Researcher: The target is a type 11 methyltransferase from Bacteroidota: MVEVFKTNIKERTQARAIFEILSKHFPYFKINFDLEDCDKILRIEGEGISNERIISLITTNGYYCQILE

The starting antibody Fv, numbered sequentially along each chain, is: VH: EVQLVESGGGLVQPGGSLRLSCAASGFLFRTFIMNWVRQAPGKGLEWVGEIKTKHSGGTTHYAESVKGRFTISRDDSKNSLYLQMNSLKTEDTAVYYCARLFRGLFSPKDSEFNKQPWGQGTTVTVSS VL: DIVMTQTPLSLSVTPGQPASISCKSSQSLVDSDGGTYLNWVLQKPGQSPQRLIYEVSNRDSGVPDRFSGSGSGTDFTLKISRVEAEDVGVYYCMQRLGYPTFGQGTKLEIK

Structure prediction before any mutation:
Amino acid sequence: MVEVFKTNIKERTQARAIFEILSKHFPYFKINFDLEDCDKILRIEGEGISNERIISLITTNGYYCQILE
Amino acid sequence: EVQLVESGGGLVQPGGSLRLSCAASGFLFRTFIMNWVRQAPGKGLEWVGEIKTKHSGGTTHYAESVKGRFTISRDDSKNSLYLQMNSLKTEDTAVYYCARLFRGLFSPKDSEFNKQPWGQGTTVTVSS
Amino acid sequence: DIVMTQTPLSLSVTPGQPASISCKSSQSLVDSDGGTYLNWVLQKPGQSPQRLIYEVSNRDSGVPDRFSGSGSGTDFTLKISRVEAEDVGVYYCMQRLGYPTFGQGTKLEIK
């Protein structure tokens, strides 16, 4: 399954830091960022994705994160 | 698997119109910017235009050579990209490709996110 | 629009010899996010284009390590350390900083 999130992660260095955190907590998820998009998209592909856990990790690290409607 | 399939090409007279379609599968089409690229016989690749995602406003941009004559649209419910071509000229004769040319970060090499699919192309011939 | 200029436009190479293709952009391809958005695309005879290299130097899956990309800012190079018959085709540099634009193409042939 694929889940897509709107964020305010604007810089490649910020995205790399969040990528490392997400990869540590979810080593089997496939993750990318699309910073060209005005919504600073985070895409996650995997089984059993918990949107609440993803949002919590990102917001705890100081960034906005919501499911992209 | 990630696929793009163009259709709708054919022979048309100068001044005529033609509508191309591109069917997408194997990825979340609604979250990607989509592009049309063309190649005239024996020539190089020429970008035709793009359409952004609906959540980014669905805006379109065009190469100067087609601006005002071509219109790109998308139907996310059908995973489809379209190119409406009006006022066709002989210099519009080309193979037309749809392509996902996005520039994602950190995509694993074995993920669909890392792929940059092109369709097989559909041929448009504008001739008297 | 960002203009991409390739040199040479044609190469004829003896098998096993190296090849090098230059690409220059009319402006820096470094974005505000720190990334450099220059790709190399190959179109083999009778086929659709396919990306070989993204973000200057990253090889796509299945691309042999004899292909390498380098460069920065406005000047970029694609190198093939040992050309093989299967490398025949037209090579394009393409920028993705803004609206995609392509170089003129470099046709690679075997001597």
């Amino acid at each position: 399954m694929v889940e897509v999130f709107k964020t305010n992660i604007k810089e490649r260095t910020q995205a790399r830091a969040i990528f490392e955190i997400l990869s540590k907590h979810f080593p089997y998820f496939k993750i990318n960022f699309d910073l060209e998009d005005c919504d600073k998209i985070l895409r996650i592909e995997g089984e059993g994705i918990s949107n609440e856990r993803i949002i919590s990790l990102i917001t705890t690290n100081g960034y906005y994160c919501q499911i992209l409607e | 698997e990630v696929q793009l399939v163009e259709s709708g090409g054919g022979l048309v007279q100068p001044g005529g119109s033609l509508r191309l379609s591109c069917a997408a599968s194997g990825f979340l089409f609604r979250t990607f910017i989509m592009n049309w690229v063309r190649q005239a016989p024996g020539k190089g690749l020429e970008w035709v235009g793009e359409i952004k995602t609906k959540h980014s406003g669905g805006t379109t941009h065009y190469a100067e050579s087609v601006k005002g004559r071509f219109t790109i649209s998308r139907d996310d419910s059908k995973n489809s990209l379209y190119l409406q071509m009006n006022s066709l000229k002989t210099e519009d004769t080309a193979v037309y490709y749809c392509a996902r040319l996005f520039r994602g970060l950190f995509s694993p090499k074995d993920s669909e996110f890392n792929k940059q699919p092109w369709g097989q192309g559909t041929t448009v011939t504008v001739s008297s | 629009d960002i203009v991409m200029t390739q040199t040479p436009l044609s190469l004829s190479v003896t098998p096993g010899q190296p090849a090098s293709i230059s690409c220059k952009s009319s402006q820096s391809l470094v974005d505000s996010d720190g990334g450099t958005y220059l790709n190399w695309v190959l179109q083999k005879p009778g086929q659709s284009p396919q990306r070989l290299i993204y973000e200057v130097s990253n090889r796509d899956s299945g691309v042999p390590d004899r292909f390498s990309g380098s460069g920065s800012g406005t000047d970029f190079t694609l190198k093939i350390s040992r050309v093989e018959a299967e490398d025949v085709g037209v090579y394009y540099c393409m920028q993705r900083l803004g609206y995609p634009t392509f170089g003129q193409g470099t046709k690679l042939e075997i001597k």

Modeller: All structures and binding outcomes here are computed, not measured.

Researcher: With H: and L: marking the antibody's heavy and light chains, and target residues unprefixed, does binding survive H:Ser107Thr intact?

Modeller: No, it is predicted to weaken. This CDR-H3 serine hydrogen-bonds to Asn32, whereas threonine only grazes Ile31 and Asn32. The bond from H:His55 to Asp39 also disappears.

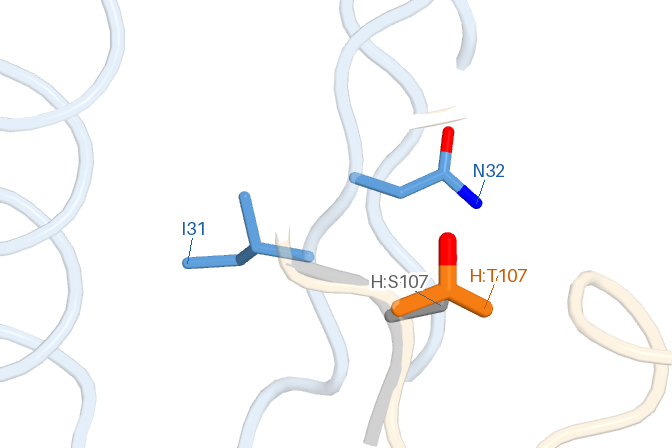
H:Ser107Thr, with the old side chain gray, the new one orange, and target residues Ile31 and Asn32 blue. The close-ups each come from a single predicted structure, whose polar contacts are dashed; the discussion ignores those that don't recur across predictions.

Researcher: Does the design with H:Thr31Val, H:Phe102Leu and L:Gly35Gln show enhanced affinity over the running best?

Modeller: No, predicted affinity is diminished. In CDR-H1, H:Thr31 rests against Val4 and makes a backbone hydrogen bond with Arg43; the other two positions hardly reach the target. Without a reliable new pose, the cause is unclear.

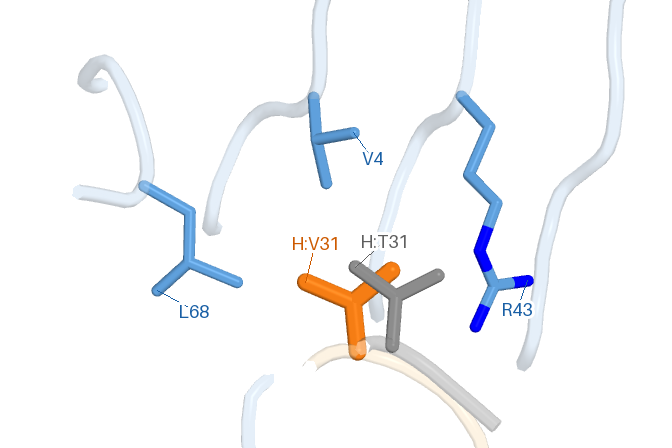
H:Thr31Val near Val4, Arg43 and Leu68.

Researcher: Should I prioritize H:Thr31Asn with H:Phe102Ile and L:Tyr37His?

Modeller: No, deprioritize it; predicted binding falls. L:Tyr37 in CDR-L1 hydrogen-bonds to Arg12, which a shorter histidine might miss. The pose is uncertain, though, and either heavy-chain substitution could contribute.

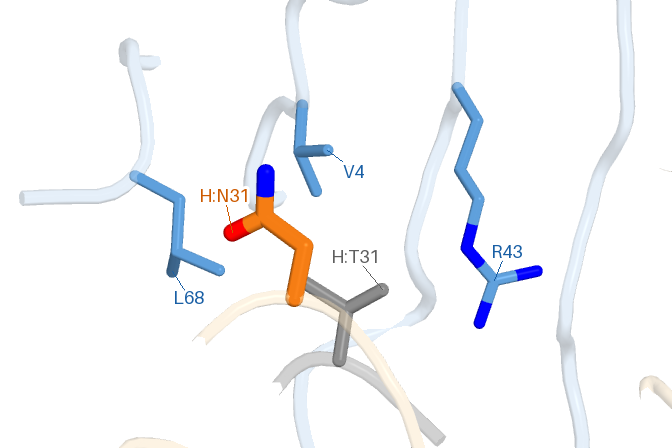
H:Thr31Asn near Val4, Arg43 and Leu68.

Researcher: Assume H:Leu28Phe, H:Phe32Thr and L:Arg96Phe are introduced. Is binding predicted to drop?

Modeller: Yes, sharply, and no dependable pose emerges. In CDR-H1, H:Leu28 lies against Val2 and H:Phe32 against Arg43, while L:Arg96 in CDR-L3 forms a salt bridge with Glu36. Removing both the ring beside Arg43 and the charge beside Glu36 plausibly hurts.

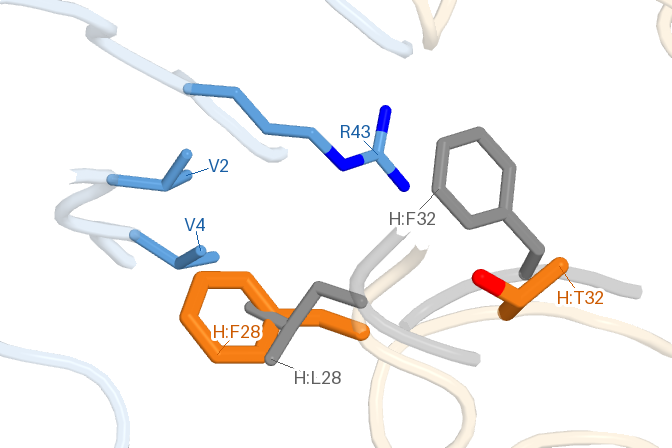
H:Leu28Phe and H:Phe32Thr near Val2, Val4 and Arg43.

Researcher: Will L:Arg96Tyr alone let the binder engage the target more strongly?

Modeller: No, less strongly, by prediction. Tyrosine's placement is unresolved, but a neutral side chain cannot keep the Glu36 salt bridge, suggesting that positive charge matters here.

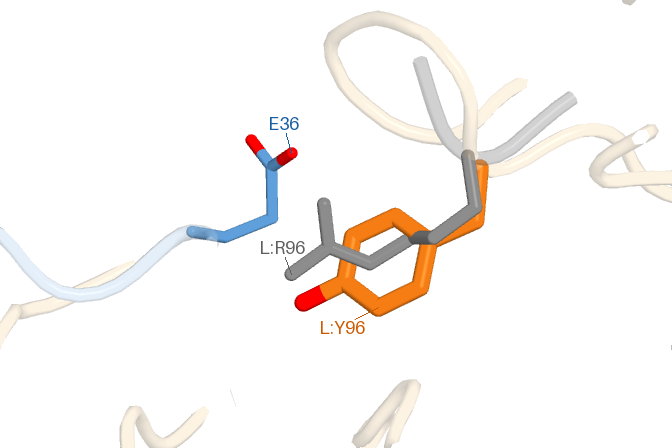
L:Arg96Tyr beside Glu36.

Researcher: How would you describe the impact of H:Gly104Ile, H:Phe106Tyr and L:Asp33Ile on binding?

Modeller: Strongly negative, the predictions say. In CDR-H3, H:Phe106 nestles against Ala15, Arg16, Phe19 and Phe33, and H:Gly104 skims Asn32 and Phe33. In CDR-L1, L:Asp33 bonds to Arg12, backbone to backbone. Added bulk or a hydroxyl in that largely hydrophobic patch may fit poorly, but the new arrangement is uncertain.

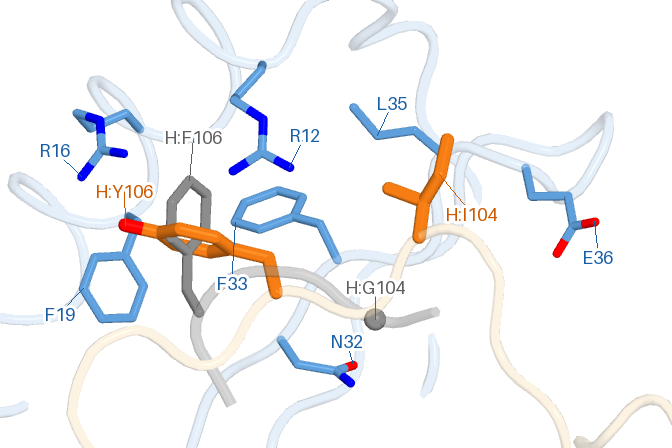
H:Phe106Tyr and H:Gly104Ile, laid onto the earlier design's pose, near Arg16, Phe19, Asn32 and Phe33.

Researcher: Does binding survive H:Phe32Gln, H:Arg103Glu and H:Phe106Thr intact?

Modeller: No, it is predicted to weaken greatly. The rings against Arg43 and the Phe19 patch are gone, and CDR-H3's H:Arg103, which touches Glu36, turns negative. Lost packing and repulsion are plausible causes, with no trustworthy pose to confirm them.

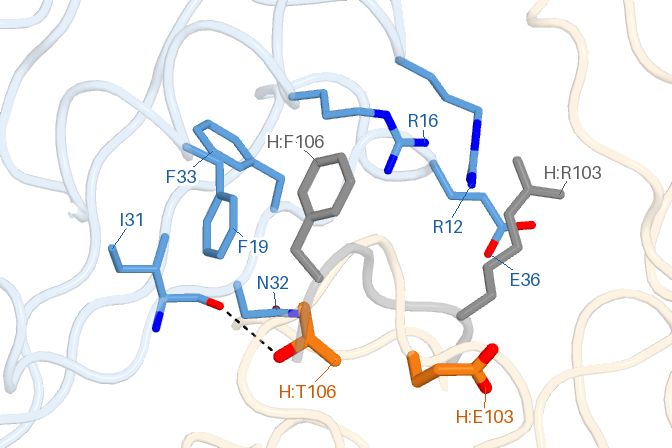
H:Phe106Thr and H:Arg103Glu near Phe19, Phe33 and Glu36.

Researcher: Does combining H:Thr31Glu, H:Phe32Tyr and L:Asp33Leu enhance affinity over the running best?

Modeller: No, computed affinity is much diminished. These positions contact Val4, Arg43 and Arg12, so both chains' footholds may be disturbed. The new contacts cannot be assigned.

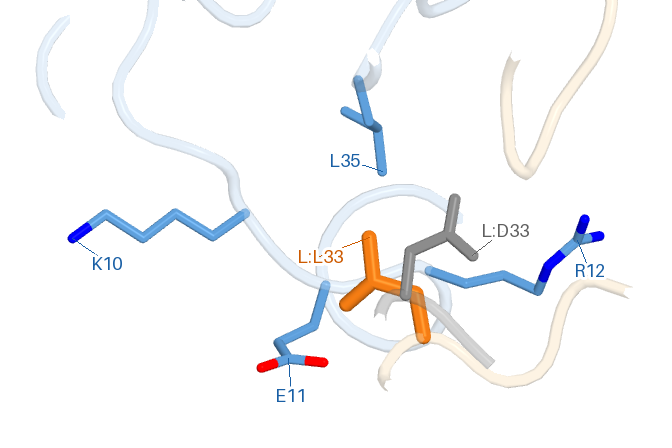
L:Asp33Leu, laid onto the earlier design's pose, near Lys10, Glu11, Arg12 and Leu35.

Researcher: Should I prioritize making a binder with H:His55Lys, H:Pro108Met and L:Asp33Glu?

Modeller: No, binding is expected to fall. H:His55 in CDR-H2 hydrogen-bonds to Asp39 and leans on Ile41 and Leu68, a fit that flexible lysine may not reproduce. H:Pro108's contact with Lys30 and L:Asp33's with Arg12 could also suffer; the pose is unsettled.

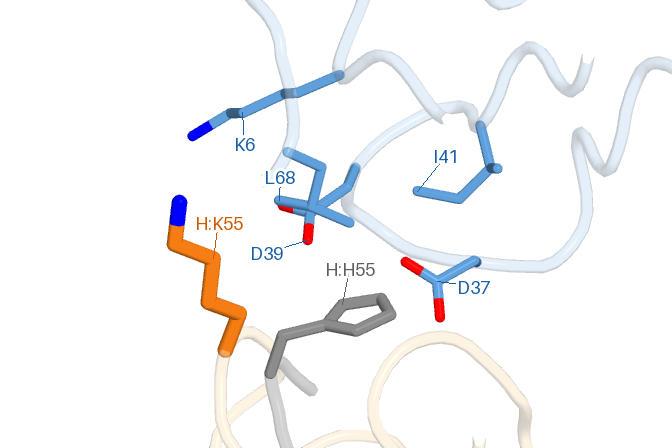
H:His55Lys near Asp37, Asp39, Ile41 and Leu68.

Researcher: Assume H:Phe106Leu, H:Pro108Asn and L:Arg96Lys go in. Is binding predicted to drop?

Modeller: No, it is predicted to rise, and this design replaces the start as the running best. In CDR-H3, H:Asn108 keeps the Lys30 contact, reaches Phe19 and hydrogen-bonds to the Ile31 backbone, which proline's side chain cannot do. L:Lys96 preserves the Glu36 salt bridge, and L:Asp33 gains packing against Arg12. However, H:Leu106 retains only Phe19, and H:Leu105 loses its backbone bond with Phe33. No single substitution can take the credit.

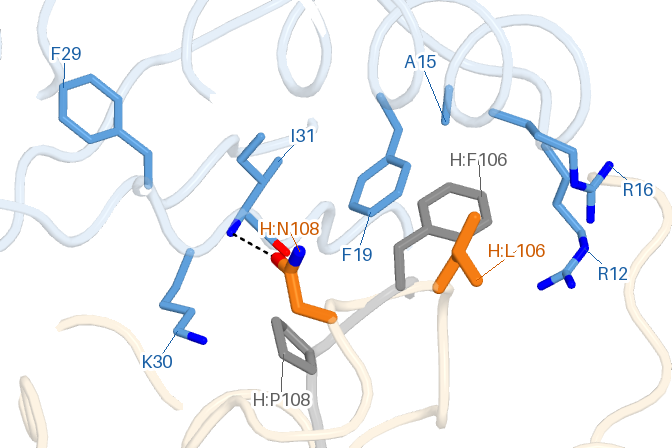
H:Phe106Leu and H:Pro108Asn near Phe19, Lys30 and Ile31.

Researcher: Will adding H:Thr31Gly, H:Ser56Lys and H:Asn108Tyr let the binder engage more strongly?

Modeller: No, far less strongly in the prediction. Glycine removes the side chain that meets Val4 and now also hydrogen-bonds to Arg43, while bulky tyrosine may forfeit the Ile31 bond. H:Ser56 in CDR-H2 only brushes Asp37 and Cys38. With no firm pose, the explanation stays tentative.

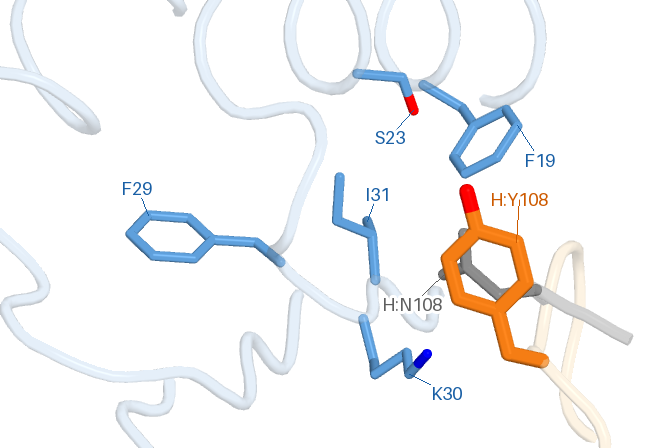
H:Asn108Tyr near Phe19, Lys30 and Ile31.

Researcher: How would you describe the impact of H:Ser107Leu, H:Asn108Val and L:Gly34Glu?

Modeller: Negative for predicted binding. H:Leu107 meets Phe19 and H:Val108 meets Lys30, but the hydrogen bonds to Asn32 and Ile31 vanish, suggesting that this strand prefers polar partners. H:Phe113 also loses Lys30, although H:Leu105 regains its Phe33 bond. The CDR-L1 position still just grazes Arg12.

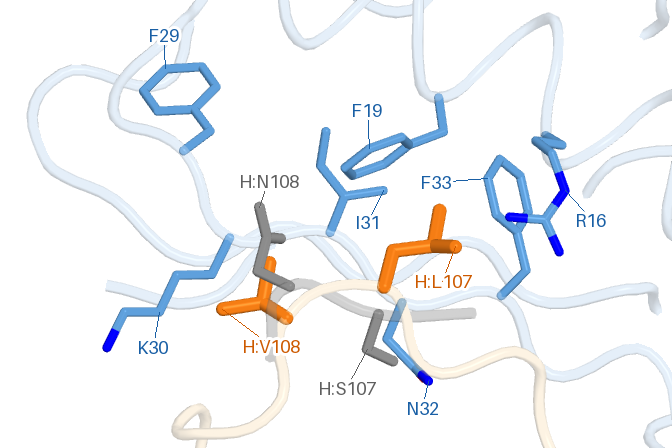
H:Asn108Val and H:Ser107Leu near Phe19, Lys30, Ile31 and Asn32.

Researcher: Does binding survive H:Leu28Tyr, H:Arg30Trp and H:Ser111Arg intact?

Modeller: Yes, predicted binding is about level, so the running best stays. The pose shifts, with the new CDR-H1 tyrosine against Met1, Val2 and Glu45, and the tryptophan against Val4. In CDR-H3, H:Arg111 finds no lasting partner, H:Asn108 loses Lys30 and Ile31, and H:Asp110 loses its salt bridge with Lys30. Gains and losses may cancel.

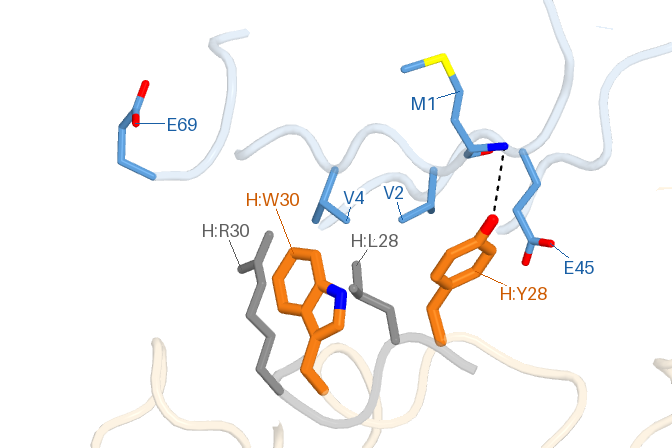
H:Leu28Tyr and H:Arg30Trp near Met1, Val2, Val4 and Glu45.

Researcher: Does the design with H:Leu105Ser, H:Ser107Thr and L:Leu97Val show enhanced affinity over the running best?

Modeller: Yes, predicted affinity is enhanced, and all three carry forward. H:Thr107 trades serine's Asn32 bond for one to the Ile31 backbone while resting against Asn32. H:Ser105 gives up Leu35, which L:Asp33 now contacts, and H:Leu28 leaves Val2. The CDR-L3 position makes no steady contact either way. Since H:Ser107Thr alone weakens the start's predicted binding, its effect may depend on the surrounding loop.

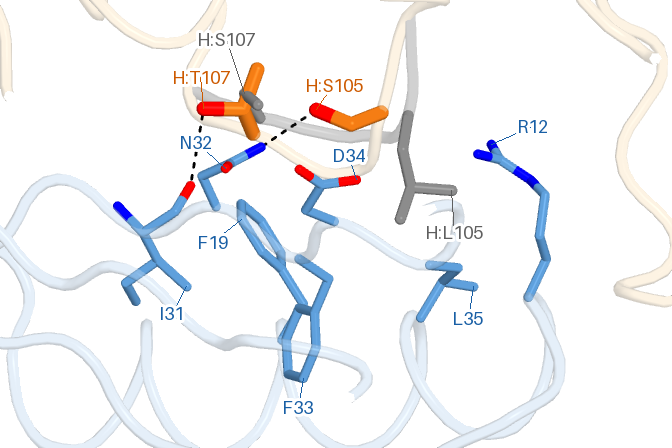
H:Leu105Ser and H:Ser107Thr near Ile31, Asn32, Phe33 and Leu35.

Researcher: Should I prioritize adding just H:Thr31Glu?

Modeller: No, deprioritize it; predicted binding falls steeply. Glutamate keeps the backbone bond with Arg43 but loses threonine's other bond to it and the Val4 contact. H:Phe32 leaves Arg43, and H:His55 stops packing against Asp37 and Asp39, though H:Leu28 regains Val2 and H:Ser56 bonds to Asp37. A compact fit seems to matter more than matching Arg43's charge.

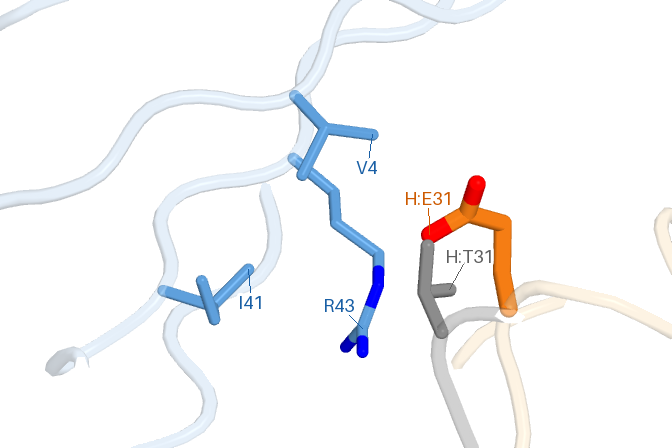
H:Thr31Glu near Val4, Ile41 and Arg43.

Researcher: Assume H:Gln116Asp is introduced. Is binding predicted to drop?

Modeller: No, it is predicted to rise, making this the running best. Neither residue at this CDR-H3 position holds a target contact, so the contacts do not explain the gain.

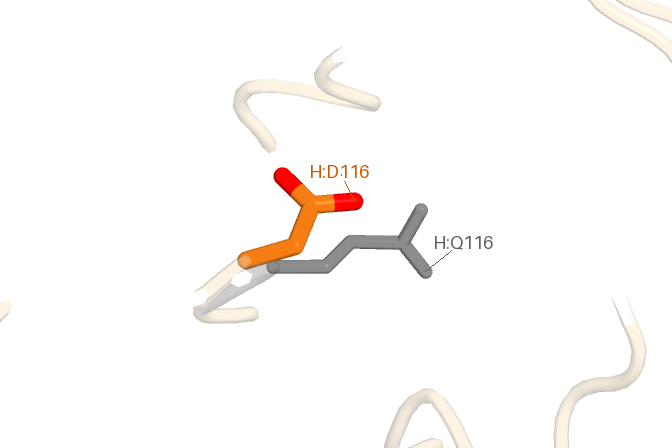
H:Gln116Asp, with no target residue close enough to draw.

Researcher: Which design is best overall?

Modeller: That one, predicted to bind far better than the start. It carries H:Leu105Ser, H:Phe106Leu, H:Ser107Thr, H:Pro108Asn, H:Gln116Asp, L:Arg96Lys and L:Leu97Val: VH: EVQLVESGGGLVQPGGSLRLSCAASGFLFRTFIMNWVRQAPGKGLEWVGEIKTKHSGGTTHYAESVKGRFTISRDDSKNSLYLQMNSLKTEDTAVYYCARLFRGSLTNKDSEFNKDPWGQGTTVTVSS VL: DIVMTQTPLSLSVTPGQPASISCKSSQSLVDSDGGTYLNWVLQKPGQSPQRLIYEVSNRDSGVPDRFSGSGSGTDFTLKISRVEAEDVGVYYCMQKVGYPTFGQGTKLEIK

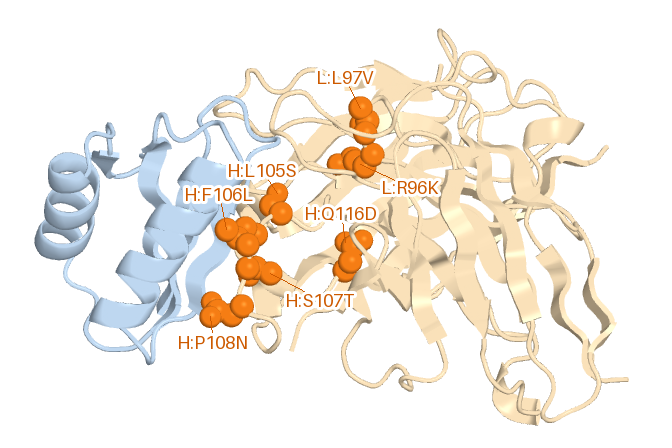
The final complex, with the target pale blue, the binder pale orange and side chains that differ from the start as orange spheres.

Researcher: What does this target want from a binder?

Modeller: The predictions favor a CDR-H3 that hydrogen-bonds to the target backbone from Ile31 to Leu35 through small polar residues: H:Ser105, H:Thr107 and H:Asn108. Hydrophobic H:Leu106 covers the Phe19 patch, and aromatic H:Phe113 lies across the strands. Beside Arg43, they favor compact H:Thr31 and the ring of H:Phe32, with H:His55 at Asp37 and Asp39. Opposite charges pair L:Lys96 with Glu36, L:Glu55 with Arg12 and H:Asp110 with Lys30, while L:Asp33 and L:Tyr37 hydrogen-bond to Arg12. H:Asp116 is favored without direct contact.

They argue most directly against glutamate at H:31 and tyrosine at L:96. Less certainly, because those substitutions come in groups, they disfavor replacing H:Phe32 or putting hydrophobic side chains at H:107 and H:108.